Biochemist: The target is a DUF1653 domain-containing protein from Limnoglobus roseus: MTDEVKAGRYRHFKGQEYEVVDVACHHETKEAFVVYRALYGERLTWVRPVADFVARVDVPGGGSVARFLYIGTTCDEFPAEDSGDAREGDASA

The starting design is a 75-residue minibinder: GPGPDPDLPNVPVPVAKLIEIAEKIDPKFGAKVREALKGLPDTVTDDEFNAALYVAFDGNVPADKAARVWRAVLQ

Modelled complex:
């Protein structure tokens, strides 16, 4: 089951930051993948199944945390939520 | 698959070694690592290490230092 993922900046629970640029569907399997770019190192672009991207990670001693925490928009993702009809996030919800 | 740092093995590593190296790298960071890992089993994986640090650092894990510690223990 795929859900919307906002385009914008995310922080992985290990502290690295990424930009989610889109959600893509595999043309044969129809599985949805988050397309995201590292904001460190060689700034490689990655794909990951949406279910895995939005999953939670268990904390030793109890509780859980988001694997990727949304932390904001990018400058290139202007305008904000209400005028984001061209963006997959709010418009596709 | 490729994660935030795909080169870091997610294998069990001694908690005592993580603390020792963290304190050598940066005493303030190391003190928080010691606190974060207190009471946990003798070994943790990279995922477990960073999830514990997540709580200790209020969601803002110092990724470079955490990775340096992990790499050093594996060497």

Where do they meet?

Structural biologist: On a patch of target strands and loops. The binder's third helix lies against target Phe13, Lys14, Val59, Pro60 and Val65, while its N-terminal loop reaches target His12, Gln16, Tyr18, Tyr40 and Trp46. All the structures and effects we discuss are computed predictions, not measurements.

Biochemist: Each round mutates the incumbent, the best design so far. What is the predicted consequence of N50F with V61P?

Structural biologist: Greatly reduced binding. In the incumbent, binder Asn50 on helix 3 touches target Phe13 and Lys14, and binder Val61, in the following loop, also touches Lys14. The variant has no reliable pose, and either mutation could be responsible.

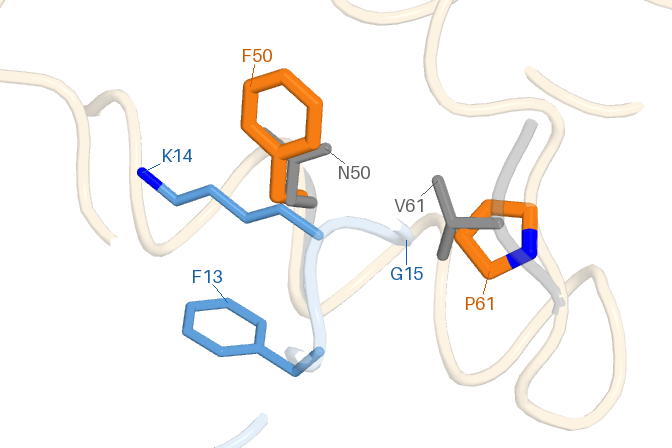
N50F and V61P laid onto the earlier pose near target Phe13, Lys14 and Gly15, with old side chains gray, new ones orange and target residues blue. Only one of the repeated predictions is pictured each time, with dashes for its possible hydrogen bonds; the text goes by what most predictions agree on, which may be fewer bonds.

Biochemist: Is the A51F variant expected to bind more tightly than the incumbent?

Structural biologist: No, far more weakly. Binder Ala51 sits on helix 3 against target Phe13, and with phenylalanine there the complex cannot be placed with confidence. I infer that the ring needs more room than the site offers.

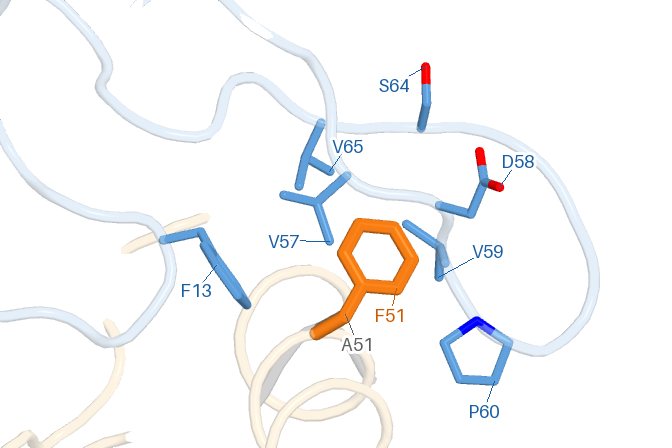
A51F laid onto the earlier pose, with target Phe13, Val57, Val59 and Pro60.

Biochemist: Is modelled binding worse or better with V61D?

Structural biologist: Much worse. The binder's valine rests against target Lys14, and aspartate leaves no convincing pose. An acid beside a lysine may sound attractive, but lysine also has a long hydrocarbon stem, which valine probably suits better.

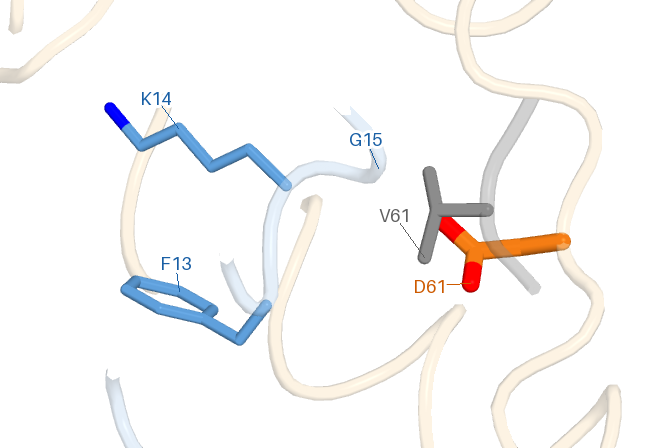
V61D beside target Phe13, Lys14 and Gly15.

Biochemist: Is predicted binding impaired by P6V with E48D?

Structural biologist: Not at all; it's enhanced, and this variant becomes the incumbent. Binder Pro6, in the N-terminal loop, has no steady contact, whereas valine meets target Gln16 and Tyr40. On helix 3, the shorter Asp48 keeps glutamate's contact with target Pro60. The pose shifts, and binder Pro4 leaves target His12. A hydrophobic side chain against a tyrosine ring is a plausible gain, but neither mutation is isolated.

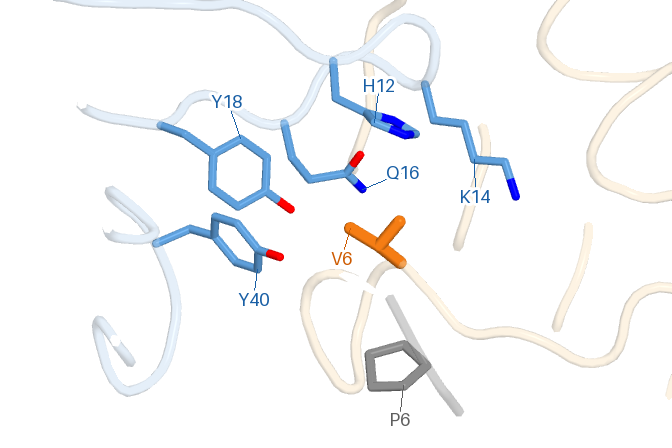
P6V, with the old binder laid onto the new pose, near target Gln16, Tyr18 and Tyr40.

Biochemist: Is A51I tolerated without loss of predicted affinity?

Structural biologist: No, a great deal is lost. Binder Ala51 now touches target Phe13 and Val59, and isoleucine adds target Val57. However, the pose moves, parting binder Val6 from target Gln16 and binder Asp48 from target Pro60. As with phenylalanine, the bulk seems hard to accommodate.

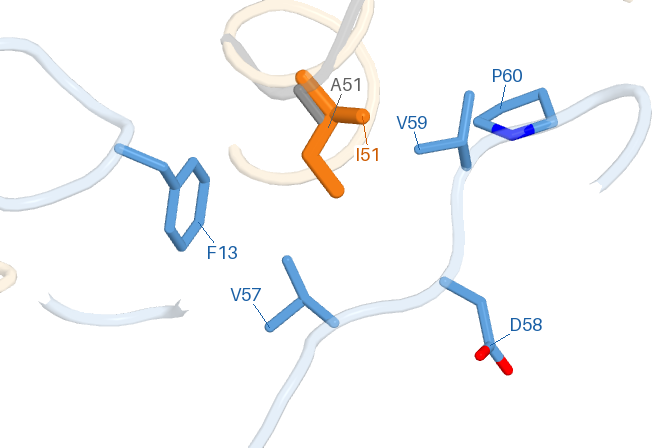
A51I among target Phe13, Val57, Val59 and Pro60.

Biochemist: Summarise what N50W does to computed binding.

Structural biologist: It reduces it sharply. Binder Asn50 fits against target Phe13 and Lys14, but tryptophan yields no dependable pose. Both aromatic variants here fare badly, and this one has no accompanying mutation, so a large ring probably crowds that spot.

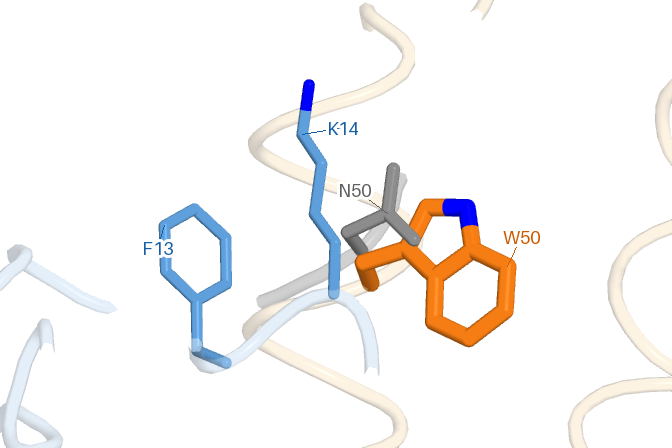
N50W next to target Phe13 and Lys14.

Biochemist: Should D48Y bind more tightly than the incumbent?

Structural biologist: No, the prediction is weaker binding. Tyrosine touches target Pro60 just as aspartate does, but the binder shifts: its Ala52 gains Pro60 while its Ala51 loses target Phe13. Aromatic rings often pair well with proline, yet this one may displace the helix from a more useful contact.

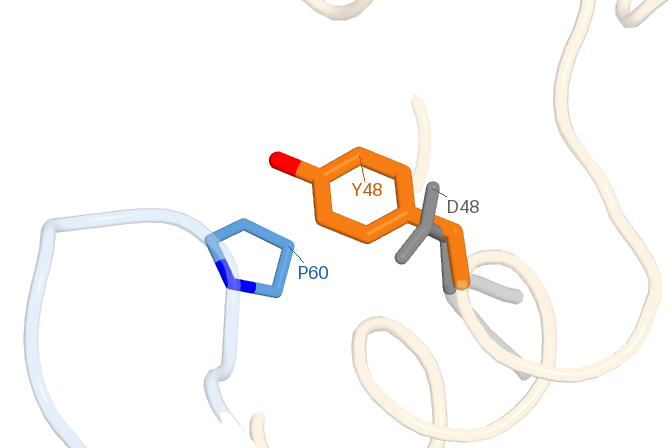
D48Y beside target Pro60.

Biochemist: Is binding expected to be worse or better with D46N?

Structural biologist: Neither; it's about the same, so the incumbent stays. Binder Asp46 on helix 3 forms a salt bridge with target Lys14, and asparagine replaces it with a hydrogen bond. A neutral polar partner appears sufficient, perhaps because the neighbouring binder Asp47 also pairs with that lysine.

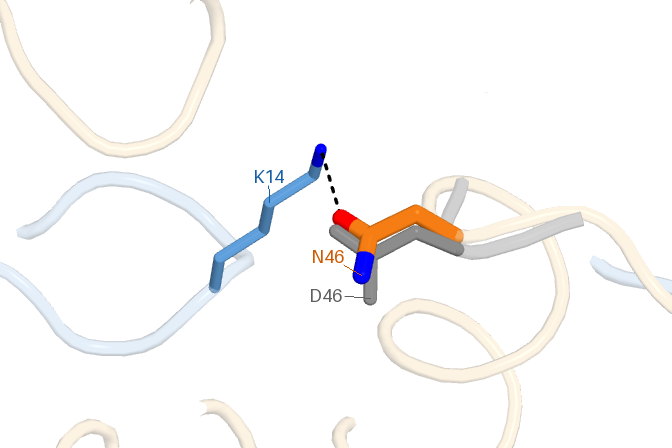
D46N beside target Lys14.

Biochemist: Does G3A impair modelled binding?

Structural biologist: No, it improves it, and G3A is carried forward. Binder Gly3 only grazes target Trp46, while alanine nestles against both Trp46 and target Tyr18. Binder Pro2 gains contact with target Gln16 and a backbone hydrogen bond to target Arg48, and binder Asp5 reaches target Leu44, although binder Val6 lets go of Gln16. The methyl group probably fills a small space by the aromatic rings and steadies a flexible loop.

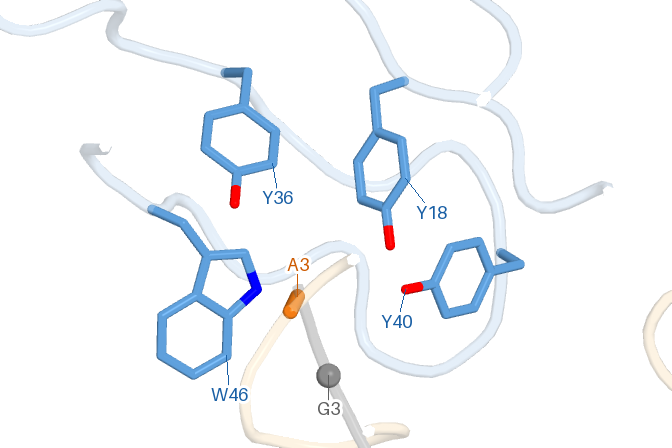
G3A with target Tyr18, Tyr36, Tyr40 and Trp46.

Biochemist: Is V61I tolerated without a drop in expected affinity?

Structural biologist: No, the drop is large. Isoleucine still touches target Lys14, but the pose changes. Binder Pro4 picks up target Tyr40, while the N-terminal tip loses its hold: binder Gly1 gives up its backbone hydrogen bond to target Arg48, and binder Pro2 leaves target His12 and Gln16. Hydrophobic character alone seems insufficient at position 61; size and shape probably matter too.

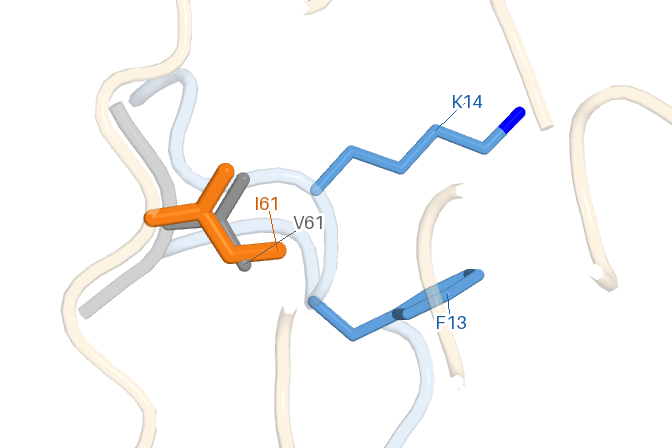
V61I, with the old binder laid onto the new pose, near target Phe13 and Lys14.

Biochemist: What is the predicted consequence of F57M?

Structural biologist: Essentially unaltered binding, so the incumbent keeps Phe57. Neither side chain at this helix 3 position makes steady contact with the target, which may explain the indifference. Binder Val6 regains target Gln16 and binder Asn60 hydrogen-bonds to target Arg11, without a clear benefit.

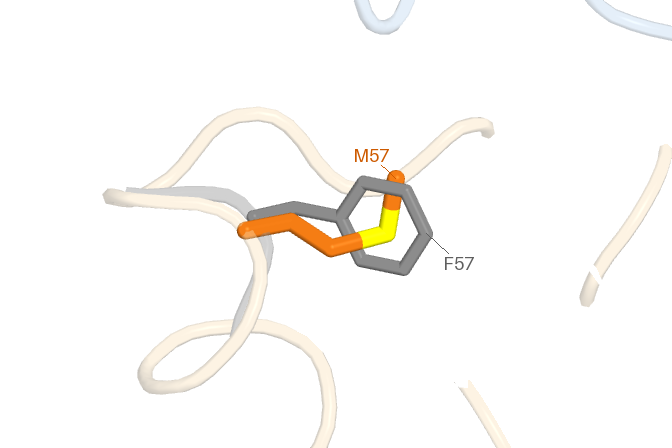
F57M, with the old binder laid onto the new pose and no target residue close enough to draw.

Biochemist: Is the variant with A3E and G59M modelled to bind more tightly?

Structural biologist: No, more weakly. Glutamate only skims target Tyr40 and Trp46, giving up alanine's fit against Tyr18 and Trp46. Binder Gly59, in the loop after helix 3, hardly reaches target Arg11; methionine makes a backbone hydrogen bond to it and touches target Leu69. In the shifted pose, binder Val6 engages target His12 and Lys14, but the tip loses those same Gly1 and Pro2 contacts. A charged side chain may suit the aromatic patch poorly, though the two mutations can't be separated.

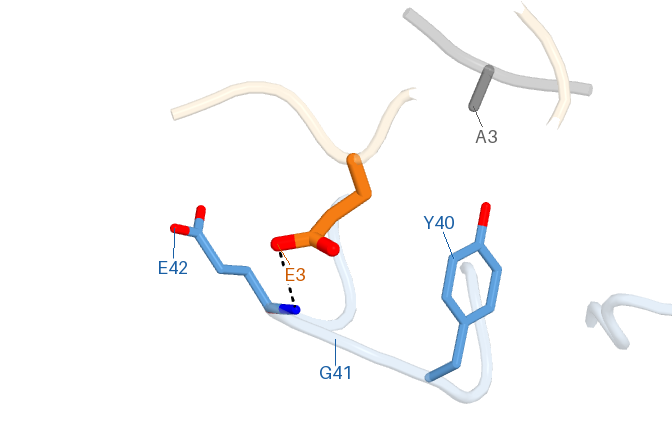
A3E, with the old binder laid onto the new pose, near target Tyr40, Gly41 and Glu42.

Biochemist: Is computed binding worse or better with A3W?

Structural biologist: Far worse. Tryptophan lies against target Leu44 instead of Tyr18 and Trp46. The pose shifts, and the binder's tip again loses contacts with target Arg48, His12 and Gln16. Taken with glycine and glutamate, this suggests a space that takes a methyl group and little more.

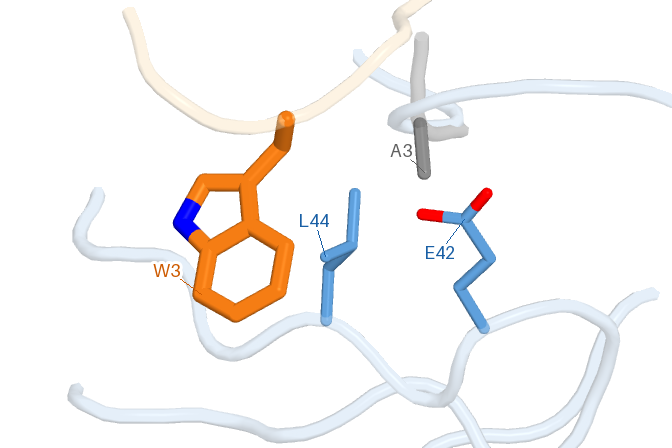
A3W, with the old binder laid onto the new pose, near target Glu42 and Leu44.

Biochemist: Do L40M and A52M together impair predicted binding?

Structural biologist: Yes, they do. In the loop before helix 3, binder Met40 keeps leucine's contact with target Pro60. On the helix, Met52 settles against that proline, which alanine only brushes. Yet the pose moves and the same tip contacts disappear. Extra bulk around Pro60 may tilt the binder, but I can't assign that to either methionine.

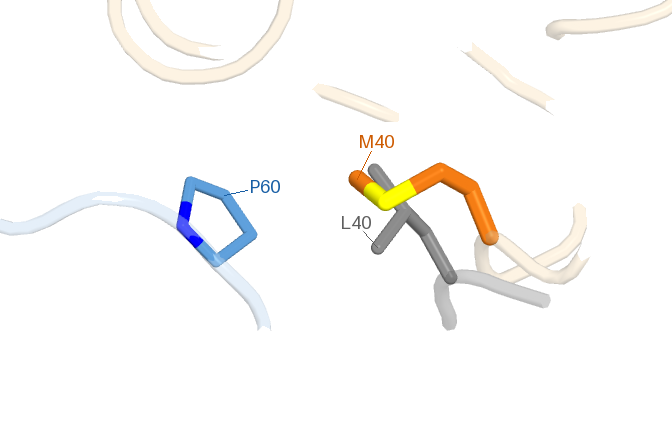
L40M beside target Pro60.

Biochemist: Are D58F and V61A tolerated without loss of modelled affinity?

Structural biologist: No, it falls steeply. Binder loop position 58 has no steady target contact as aspartate or phenylalanine. Ala61 loses valine's contact with target Lys14 and scarcely reaches target Gly15. Binder Ala3 also leaves target Tyr18, and binder Asp5 leaves target Leu44. Alanine may be too short, consistent with a narrow preference for valine, although D58F could contribute.

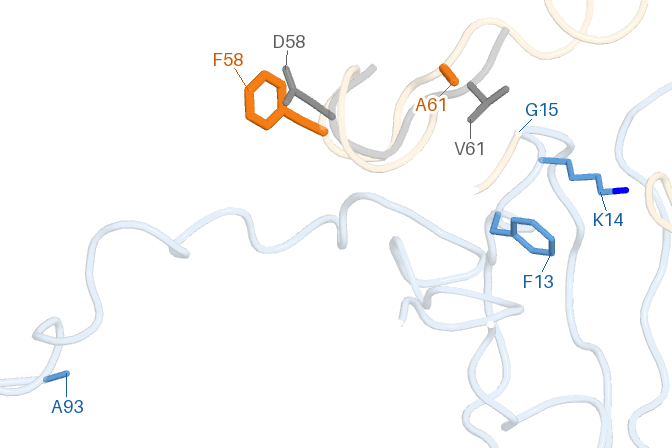
V61A and D58F, with target Phe13, Lys14, Gly15 and Ala93.

Biochemist: Summarise the expected effect of D5S with N60D.

Structural biologist: Strongly reduced binding. Binder Asp5 lies against target Leu44 and Trp46, whereas serine has no lasting contact. Binder loop position 60 stays at the fringe of target Arg11 with either side chain, so the new charge gains no salt bridge. The tip's contacts with target Arg48, His12 and Gln16 are lost again. Shortening residue 5 may loosen the N-terminal loop, but the pairing leaves that uncertain.

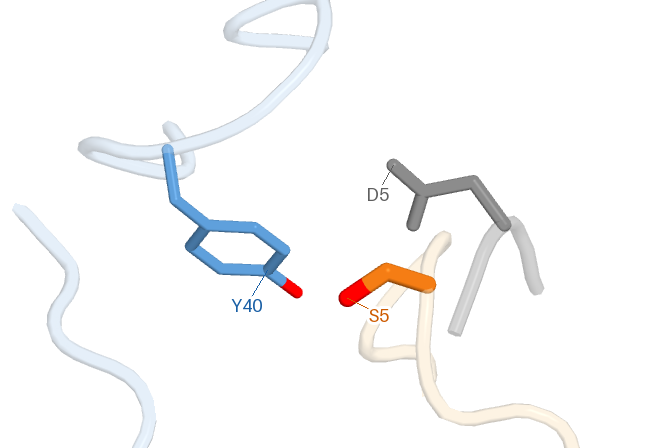
D5S, with the old binder laid onto the new pose, near target Tyr40.

Biochemist: Is A51V predicted to bind more tightly than the incumbent?

Structural biologist: No, much more weakly. Valine keeps alanine's contacts with target Phe13 and Val59 and adds target Pro60. However, binder Pro2 loses target Gln16 and its hydrogen bond to target Arg48, and binder Ala3 loses target Tyr18. Valine, isoleucine and phenylalanine all do badly here, suggesting that helix 3 must sit very close to the target.

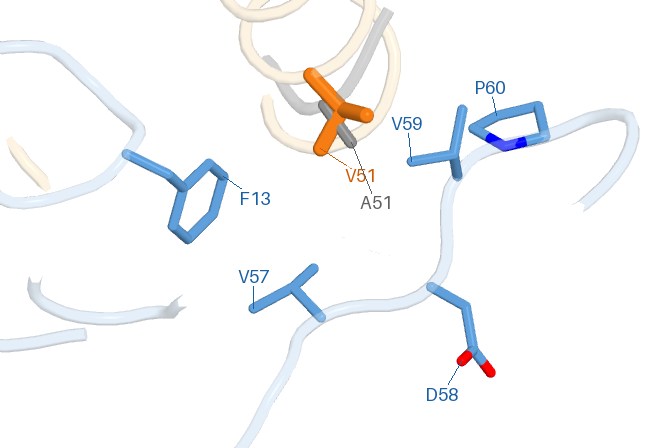
A51V among target Phe13, Val57, Val59 and Pro60.

Biochemist: Which design comes out best overall?

Structural biologist: The one carrying G3A, P6V and E48D. It has a confidently modelled interface and is predicted to bind far better than the start: GPAPDVDLPNVPVPVAKLIEIAEKIDPKFGAKVREALKGLPDTVTDDDFNAALYVAFDGNVPADKAARVWRAVLQ

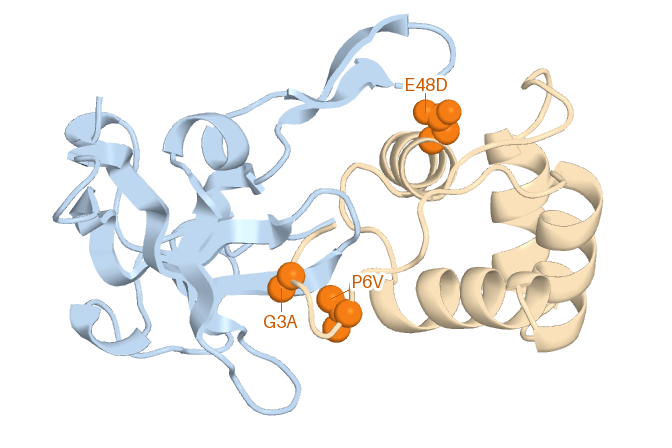
The final complex, with the target pale blue, the binder pale orange and side chains that differ from the start as orange spheres.

Biochemist: So what does this target want from a binder?

Structural biologist: The predictions favor a close fit in two regions at once. In the binder's N-terminal loop, Gly1 and Pro2 offer backbone hydrogen bonds to target Arg48, and Pro2 also bonds to target Tyr36 and rests against His12, Gln16 and Tyr18. Position 3 does best as alanine, against target Tyr18 and Trp46. Binder Pro4 and Asp5 cover that tryptophan, and Val6 meets target Tyr40.

On helix 3, they favor a tiny Ala51 against target Phe13 and Val59, a compact Asn50, and hydrophobic Tyr54 and Val55 alongside. Target Lys14 takes the acidic binder Asp47, either aspartate or asparagine at 46, and valine at 61. Binder Leu40 and Asp48 flank target Pro60, though the benefits of Asp48 and Val6 are seen only as a pair.

They disfavor enlarging binder Ala3 or Ala51, putting aromatic rings at 48 or 50, and replacing Val61. Above all, judge the whole interface, because an added local contact often comes with a loosened N-terminal loop and weaker predicted binding.